The target is a LysR family transcriptional regulator from Vibrio, and the sequence used may represent only one domain. Its binding site combines helical surfaces with an adjoining loop, presenting aromatic rings, polar side chains and exposed backbone.

Target sequence: MERHSLDDLLLFVSVARYQSLTQASERLNVPLATLSRKLKRLETNLNCRLFNRSAHHFALTNDGEKYYQLCEPLLLSLNNVTSRIATERQSLSGTSKYQRQLT

The binder is a nanobody (VHH), which starts as: DVQLVESGGGLVQAGGSLGLSCAASGTTYKYNTMGWYRQAPGKQREMVATSLSTGRTNYADSAKGRFTISRDNAKNTVYLQMNSLKPEDTAVYYCNYIINGWDSPDEDYWGQGTQVTVSS

The two are predicted to dock like this:
């Protein structure tokens, strides 16, 4: 069974939350081609399509909806924990990568 | 095409509250962004709050802590609860509806606006 990157799942959740590859690319500061490639890699590793690319407008597949609903609350909970940790350290340093992706 | 009907505007005293609603009809789409923008006389239209059908919300700094956007996806309706209103919030409030493109441009629709007047 193939394993998938947590970073790629975070990128997927972010794209779904923005409902836009372009907006997610800009907000995450990830080049659009890189974002697209990582999302295709995630679909390959999960052996399912997450985006309905035949639609003219943004659309998730049924599997995409399922993964989004399952993953989003878990990643938001993780971001809340890392945000609390980052806030405690922020008198000294900056915000974590994952917190930035989910805000 | 999508048609937007705003309601709930009016005159309110400073410190008061007002609720706006906007219902979308016509050729709506599951994955959309609805929001509220406002335009005071002589100023550019500015974002107040947006709500994506996938759950994300955004607020302008001037609205944070005072305004709450919410939506009912089944009714294609977005709401803006405005509390602690200030004379500076006086503007025409416009409902906005966006369908994001995948291989095409975004589609962007606007209501006709509802006047909110906050008296001191």
């Amino acid at each position: 069974m193939e394993r998938h990157s947590l970073d790629d799942l975070l990128l997927f959740v972010s794209v779904a939350r923005y409902q836009s590859l372009t907006q997610a690319s800009e907000r995450l500061n990830v080049p659009l081609a890189t974002l697209s490639r990582k999302l295709k890699r995630l679909e390959t590793n999960l052996n399912c399509r997450l985006f309905n690319r035949s639609a003219h407008h943004f659309a998730l597949t049924n599997d995409g909806e399922k993964y989004y609903q399952l993953c989003e609350p878990l990643l938001l909970s993780l971001n809340n924990v890392t945000s609390r940790i980052a806030t405690e350290r922020q008198s000294l340093s900056g915000t974590s990568k994952y917190q930035r992706q989910l805000t | 095409d999508v048609q937007l009907v705003e309601s709930g505007g009016g005159l309110v005293q400073a410190g008061g509250s007002l609720g706006l609603s906007c219902a979308a009809s016509g050729t709506t789409y599951k994955y959309n962004t609805m929001g509220w923008y406002r335009q005071a006389p002589g100023k550019q239209r500015e974002m107040v709050a947006t709500s994506l059908s996938t759950g994300r919300t955004n607020y302008a700094d001037s609205a944070k802590g005072r305004f709450t956007i919410s939506r009912d996806n089944a009714k294609n309706t977005v709401y803006l609860q405005m509390n602690s209103l200030k004379p500076e919030d006086t503007a025409v409030y416009y409902c906005n509806y966006i369908i994001n493109g995948w291989d095409s441009p975004d589609e962007d629709y606007w209501g006709q606006g509802t006047q909110v007047t906050v008296s001191s």

All structures and binding outcomes described here are computed, and none comes from an assay. Residues are numbered sequentially along each chain, without an antibody numbering scheme. Each round mutates the template, meaning the best binder so far, and is compared with it.

Initially, the binder's CDR1 loop lies against target residues 57 to 60 and Glu65, CDR2 surrounds target Gln19, and CDR3 pairs with the backbone of target His56 and Phe58.

## Round 1: positions 29, 56 and 104

Mutating Tyr29 to Trp, Arg56 to Lys and Ser104 to Thr leaves predicted binding about the same. In CDR1, Trp29 keeps the tyrosine's contacts and also reaches target Ala55. In CDR2, Lys56 avoids the like charge of target Arg27 but loses a hydrogen bond to the backbone of target Thr103. In CDR3, Thr104 gives up the serine's bond to target His56. Gains and losses may cancel, and the template is unchanged.

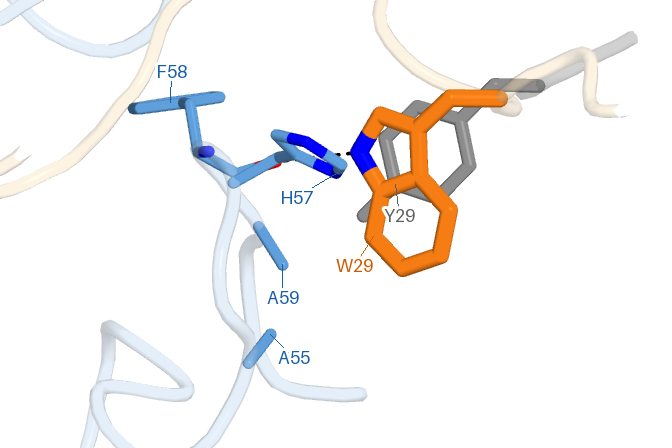
Tyr29 to Trp, with the old side chain gray, the new one orange, and target Ala55, His57 and Phe58 blue. Here and below, any dashes link polar atoms that lie close in one sampled model; only those that persist from model to model count as bonds in the text.

## Round 2: positions 52 and 103

With Leu52 to Glu and Asp103 to Glu, the modelled interaction gets weaker. Leu52 in CDR2 rests against target Tyr18 and Gln19, while Asp103 in CDR3 hydrogen-bonds to target His56. The variant cannot be placed reliably, but a charge may suit the leucine's spot poorly, and a longer acid may overshoot the histidine.

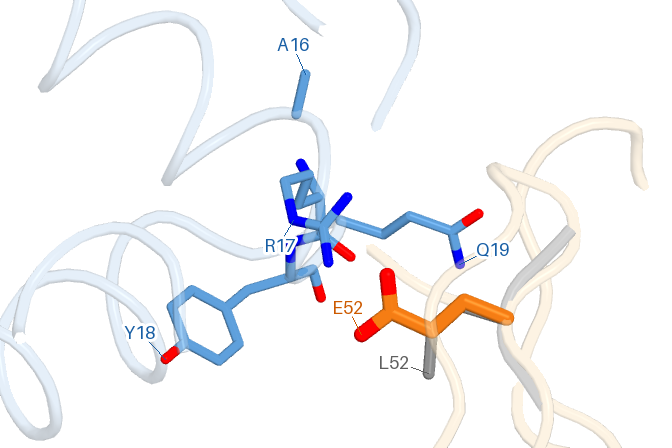
Leu52 to Glu, overlaid on the template's pose beside target Tyr18 and Gln19.

## Round 3: positions 29, 100 and 103

The combination of Tyr29 to Trp, Asn100 to Arg and Asp103 to Arg underperforms in silico. In the template's CDR3, Asn100 touches target Ser20 and pairs its backbone with target Phe58. No dependable arrangement emerges for the variant. Since Trp29 appears tolerated in round 1, suspicion falls on the long, charged arginines.

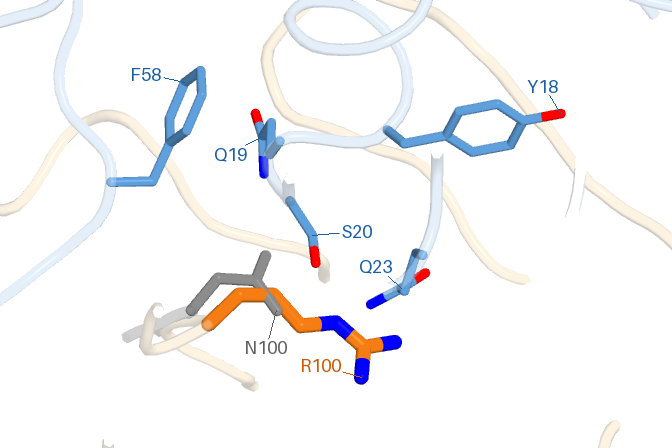
Asn100 to Arg, superimposed on the template's pose near target Ser20 and Phe58.

## Round 4: positions 31 and 32

Changing Tyr31 to Pro and Asn32 to Leu, both in CDR1, is predicted to weaken binding. Tyr31 spreads across target Phe58, Ala59 and Leu60 and hydrogen-bonds to target Glu65, while the Asn32 backbone bonds to target Gln19. The new contacts are uncertain, but proline lacks the aromatic ring and hydroxyl and could also bend the loop.

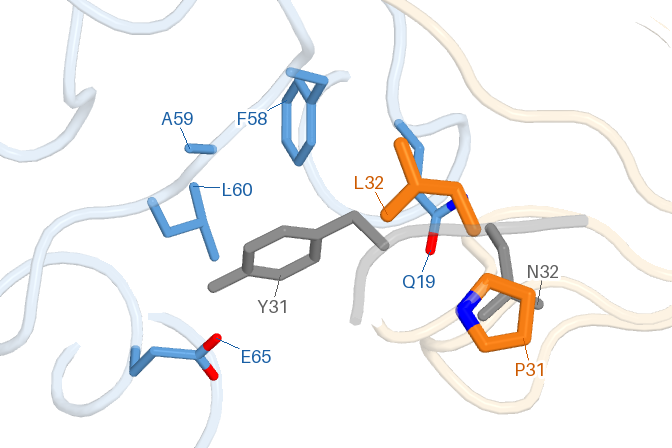
Tyr31 to Pro and Asn32 to Leu, laid onto the template's pose with target Gln19, Phe58 and Glu65.

## Round 5: positions 100 and 103

A variant carrying Asn100 to Lys and Asp103 to Glu comes out behind in the prediction. Both original residues pair their backbones with the target loop, at Phe58 and His56 respectively. Longer side chains may disturb that close approach, although the variant's position is too uncertain to show this.

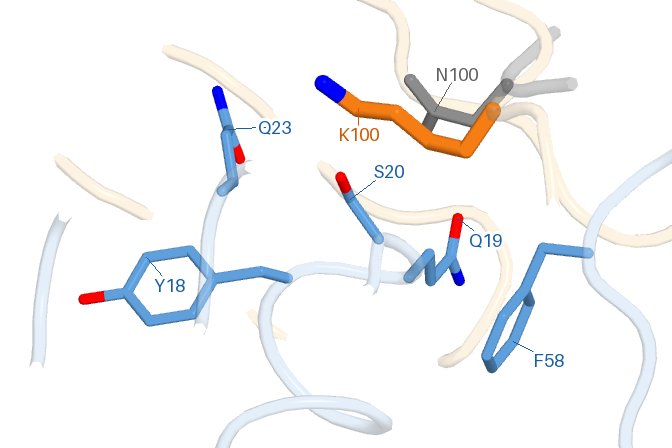
Asn100 to Lys beside target Ser20, Gln23 and Phe58.

## Round 6: positions 52 and 100

The modelled interface deteriorates with Leu52 to Asp and Asn100 to Tyr. The first mutation puts a charge where leucine meets target Tyr18, and the second brings a large ring toward target Ser20. Either could be responsible, and there is no trustworthy structure to inspect.

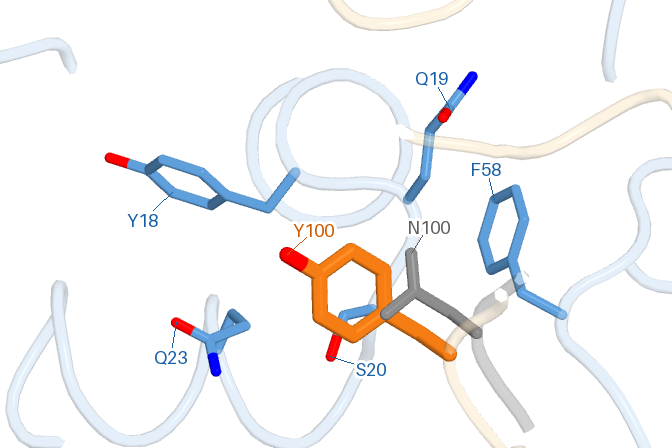
Asn100 to Tyr near target Gln19, Ser20 and Phe58.

## Round 7: positions 53 and 100

Ser53 to Asp together with Asn100 to Leu weakens the modelled interaction. Ser53 in CDR2 hydrogen-bonds to target Gln19 through both backbone and side chain. Aspartate lacks its hydroxyl donor, and branched, nonpolar Leu100 may fit poorly beside target Ser20. These are inferences, as the variant's placement is unresolved.

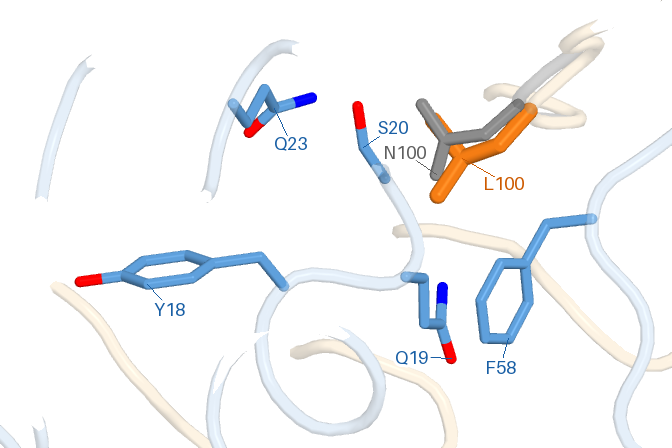
Asn100 to Leu, overlaid on the template's pose by target Gln19, Ser20 and Phe58.

## Round 8: positions 31 and 56

After Tyr31 to Asn and Arg56 to Met, the design underperforms in silico and has no well-defined binding mode. Methionine removes a positive charge near target Arg17 and Arg27, but also the group that bonds to target Thr103. Asparagine is probably too short to span the tyrosine's patch, from target Phe58 to Glu65.

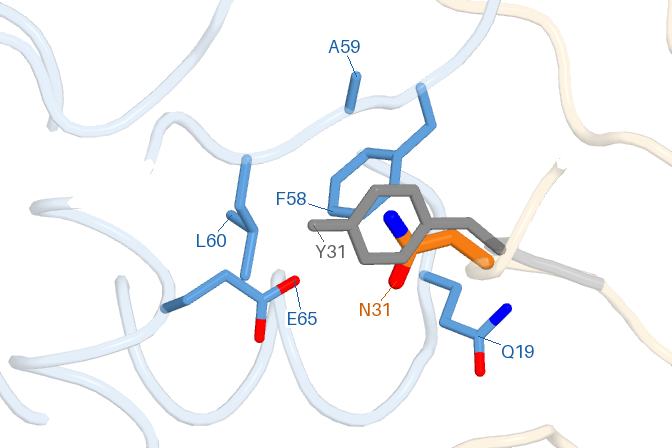
Tyr31 to Asn with target Phe58, Ala59, Leu60 and Glu65.

## Round 9: positions 29 and 31

Tyr29 to Asn and Tyr31 to Trp are together predicted to weaken binding. Position 29 loses the ring that leans on target His57. Position 31 stays aromatic, but grows and loses the hydroxyl suited to target Glu65. The resulting geometry is unreliable, so this only hints that aromatic character is not enough there.

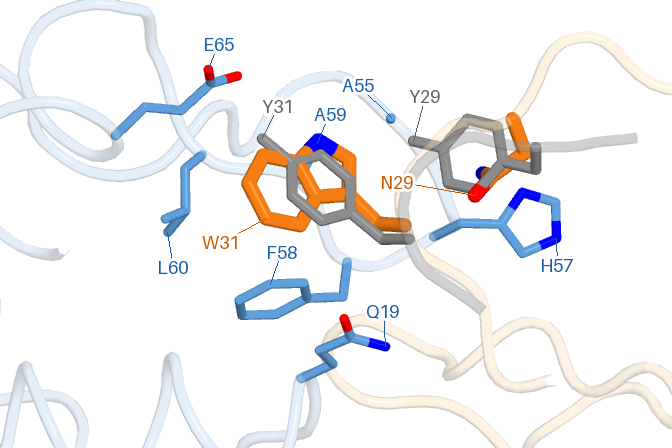
Tyr31 to Trp and Tyr29 to Asn near target His57, Phe58 and Glu65.

## Round 10: positions 29 and 102

With Tyr29 to Met and Trp102 to Glu, the modelled interface deteriorates. Trp102 in CDR3 nestles among target Leu21, Phe51, Arg53, His57 and Phe58. A small acid is unlikely to replace an indole in such ring-rich surroundings, and losing the Tyr29 ring may add to the cost. The variant finds no convincing fit, and the starting design remains the template.

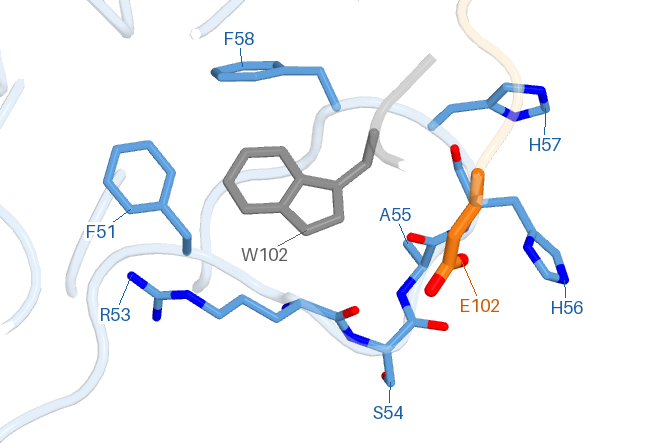
Trp102 to Glu, laid onto the template's pose among target Phe51, Arg53, His57 and Phe58.

## Round 11: positions 98 and 100

With Ile98 to Arg and Asn100 to Gly, both in CDR3, the modelled interaction gets stronger. Arg98 grazes target Gln23, where isoleucine has no steady contact. Gly100 keeps the backbone bond to target Phe58 but no longer touches target Ser20, which now hydrogen-bonds to binder Asp106. The Ser104 backbone also reaches target Thr22, although binder Tyr29, Ser53 and Thr54 lose hydrogen bonds.

Removing the side chain at 100 may let CDR3 settle closer. That would fit the setbacks with larger residues there, but Arg98 may contribute too. Both mutations enter the template.

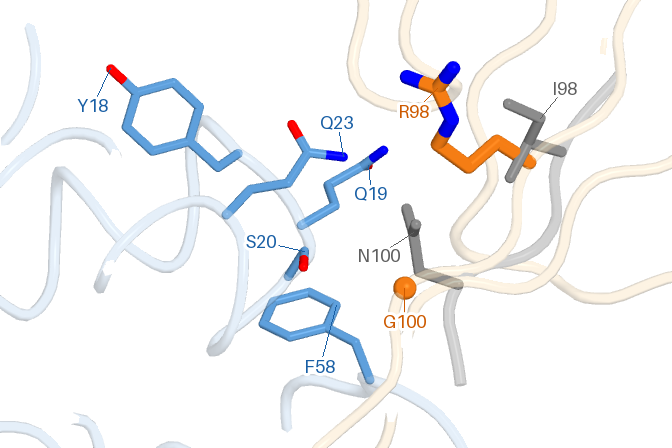
Asn100 to Gly and Ile98 to Arg beside target Ser20, Gln23 and Phe58.

## Round 12: positions 31, 52 and 54

The variant with Tyr31 to Leu, Leu52 to Phe and Thr54 to Ser comes out far behind in the prediction. All three template residues touch target Gln19, and their replacements cannot be located with confidence. Leucine's inability to hydrogen-bond to target Glu65 is a plausible cause, though the CDR2 mutations may share the blame.

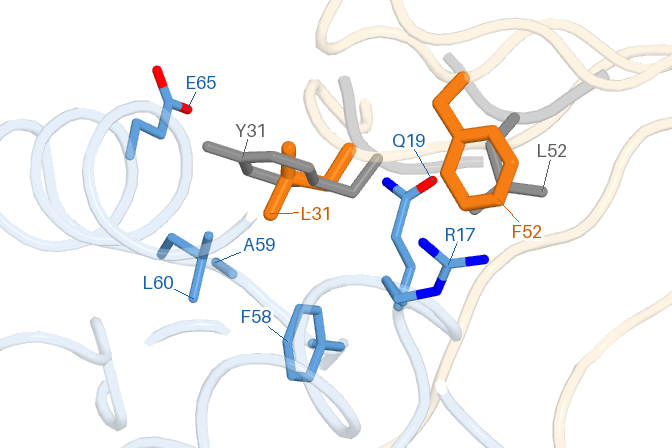
Tyr31 to Leu and Leu52 to Phe, superimposed on the template's pose with target Gln19, Phe58 and Glu65.

## Round 13: positions 54, 101 and 104

The variant with Thr54 to Asn, Gly101 to Arg and Ser104 to Gly comes out far ahead in the prediction. Thr54 bonds only to target Gln19, whereas Asn54 also bonds to the backbone of target Ala16 and Arg17. Its longer amide side chain is well suited to exposed carbonyls.

In CDR3, Arg101 only brushes the target and Gly104 keeps the backbone bond to target Thr22. Between them, Trp102 gains hydrogen bonds to the backbone of target Asn52 and His56, perhaps because glycine lets the loop adjust. The effects cannot be separated, and all three mutations carry forward.

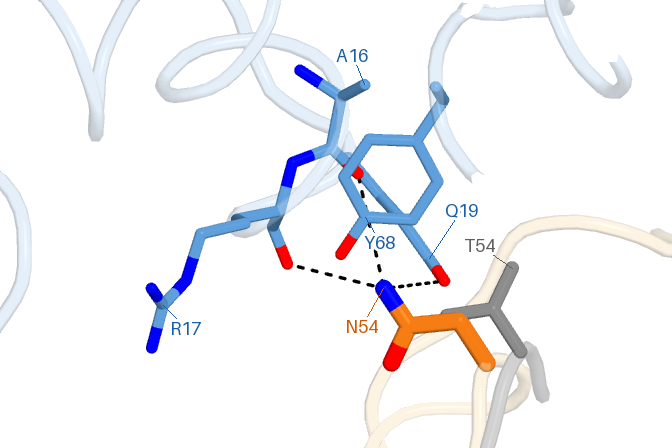
Thr54 to Asn with target Ala16, Arg17, Gln19 and Tyr68.

## Round 14: positions 54, 100 and 103

Asn54 to Asp, Gly100 to Thr and Asp103 to Asn are predicted to weaken binding greatly. Asp54 cannot donate the amide's hydrogen bonds to the target backbone, Thr100 restores bulk near target Ser20, and Asn103 removes the charge beside target His56. Each could matter, but no credible complex forms in the model.

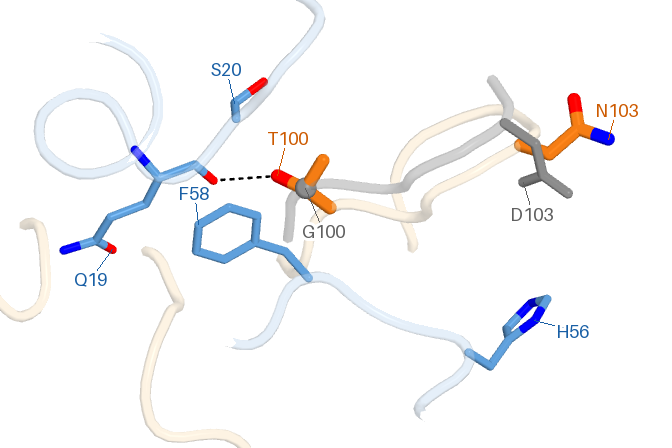
Gly100 to Thr and Asp103 to Asn near target Ser20, His56 and Phe58.

## Round 15: positions 52 and 56

Leu52 to Phe with Arg56 to Thr draws roughly level in the prediction, so the template stands. Phe52 keeps contact with target Tyr18 but not Gln19. Thr56 still lies against target Arg17, without the like charge. Tolerance of Phe52 here suggests that the other mutations account for round 12.

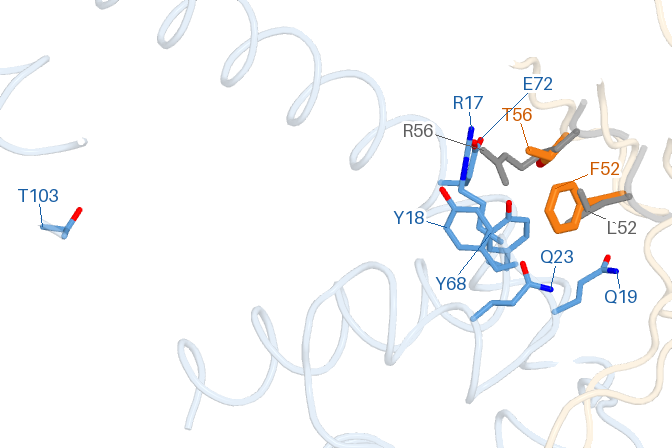
Leu52 to Phe and Arg56 to Thr beside target Arg17, Tyr18 and Gln19.

## Round 16: positions 52, 58 and 108

Combining Leu52 to Ala, Asn58 to Asp and Asp108 to Asn outperforms the template in silico, and all three are kept. Ala52 leaves target Tyr18 and only skims Gln19. Binder Arg56 gains a hydrogen bond to the backbone of target Arg17 and escapes its charge, while Asn54 loses its backbone bond to target Gln19. A smaller residue at 52 may give Arg56 room to move. Binder positions 58 (CDR2) and 108 (CDR3) make no steady contact before or after, so contacts do not explain any part they play.

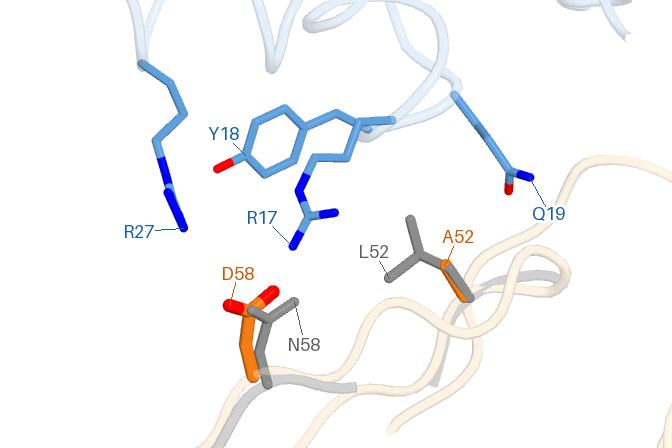
Leu52 to Ala and Asn58 to Asp with target Arg17, Tyr18, Gln19 and Arg27.

## Round 17: positions 31, 52 and 102

With Tyr31 to Arg, Ala52 to Leu and Trp102 to Phe, the modelled interface deteriorates sharply. The binder shifts, and Phe102 lies against target Leu10, Val13, Leu75 and Leu76, away from the loop that holds tryptophan. Arg31 forms a salt bridge with target Glu65, but binder Lys30 loses its own, and Leu52 has no steady partner. The new contacts apparently cannot make up for the original aromatic anchors.

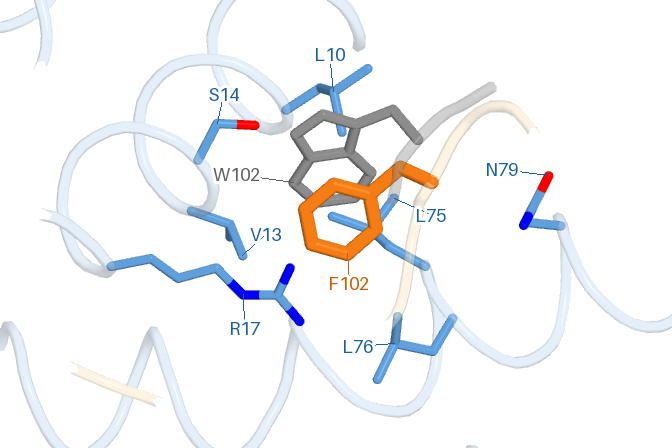
Trp102 to Phe, with the old binder laid onto the new pose near target Leu10, Val13, Leu75 and Leu76.

## Round 18: positions 31, 52 and 106

Tyr31 to Phe, Ala52 to Ser and Asp106 to His make the modelled interaction much weaker. Phe31 lacks the hydroxyl that bonds to target Glu65, His106 replaces the acid that bonds to target Ser20, and Ser52 adds polarity near target Gln19. The variant's orientation is uncertain, but losing either hydrogen bond could be costly.

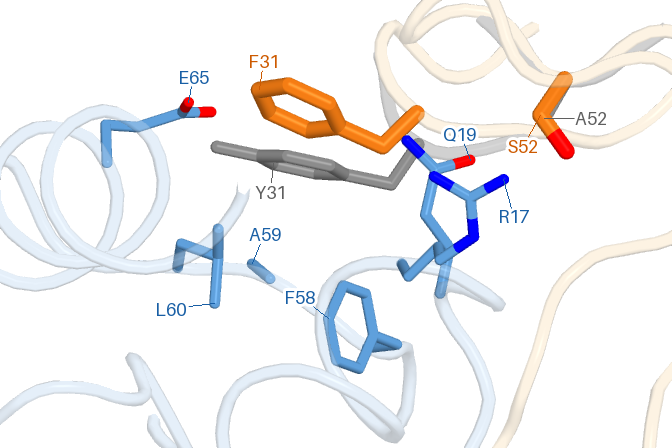
Tyr31 to Phe and Ala52 to Ser, overlaid on the template's pose with target Gln19, Phe58 and Glu65.

## The final design

The best design is the template from round 16, which comes out far ahead of the start in the prediction and has a confidently modelled interface. It carries Leu52 to Ala, Thr54 to Asn, Asn58 to Asp, Ile98 to Arg, Asn100 to Gly, Gly101 to Arg, Ser104 to Gly and Asp108 to Asn.

Final sequence: DVQLVESGGGLVQAGGSLGLSCAASGTTYKYNTMGWYRQAPGKQREMVATSASNGRTDYADSAKGRFTISRDNAKNTVYLQMNSLKPEDTAVYYCNYRIGRWDGPDENYWGQGTQVTVSS

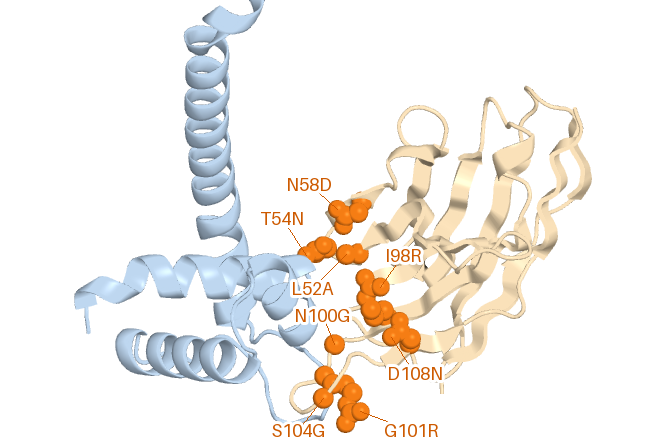
The final complex, with the target pale blue, the binder pale orange and the side chains that differ from the start as orange spheres.

## What the target wants

The predictions favor two aromatic anchors on the binder. Tyr31 covers target Phe58 to Leu60 and hydrogen-bonds to target Glu65, which also forms a salt bridge with binder Lys30. Trp102 sits against target Phe51, Arg53 and His56 to Phe58, and bonds to that loop's backbone. Every variant replacing either anchor falls behind, though always alongside other mutations.

Around these, the predictions favor well-placed polar groups: Ser53 for target Gln19, an amide at 54 for the backbone of target Ala16 and Arg17, Asp106 for target Ser20, and Glu107 for target His57. In CDR3 they favor glycine at 100 and 104, where the binder's backbone makes the bonds, in the company of Arg98 and Arg101. Binder positions 29, 52 and 56 tolerate some variation.

The changes to avoid, as far as combined mutations can show, are bulk at binder position 100, acids at 52 to 54, replacement of Asp103, and any substitute for Tyr31 or Trp102, even another aromatic residue.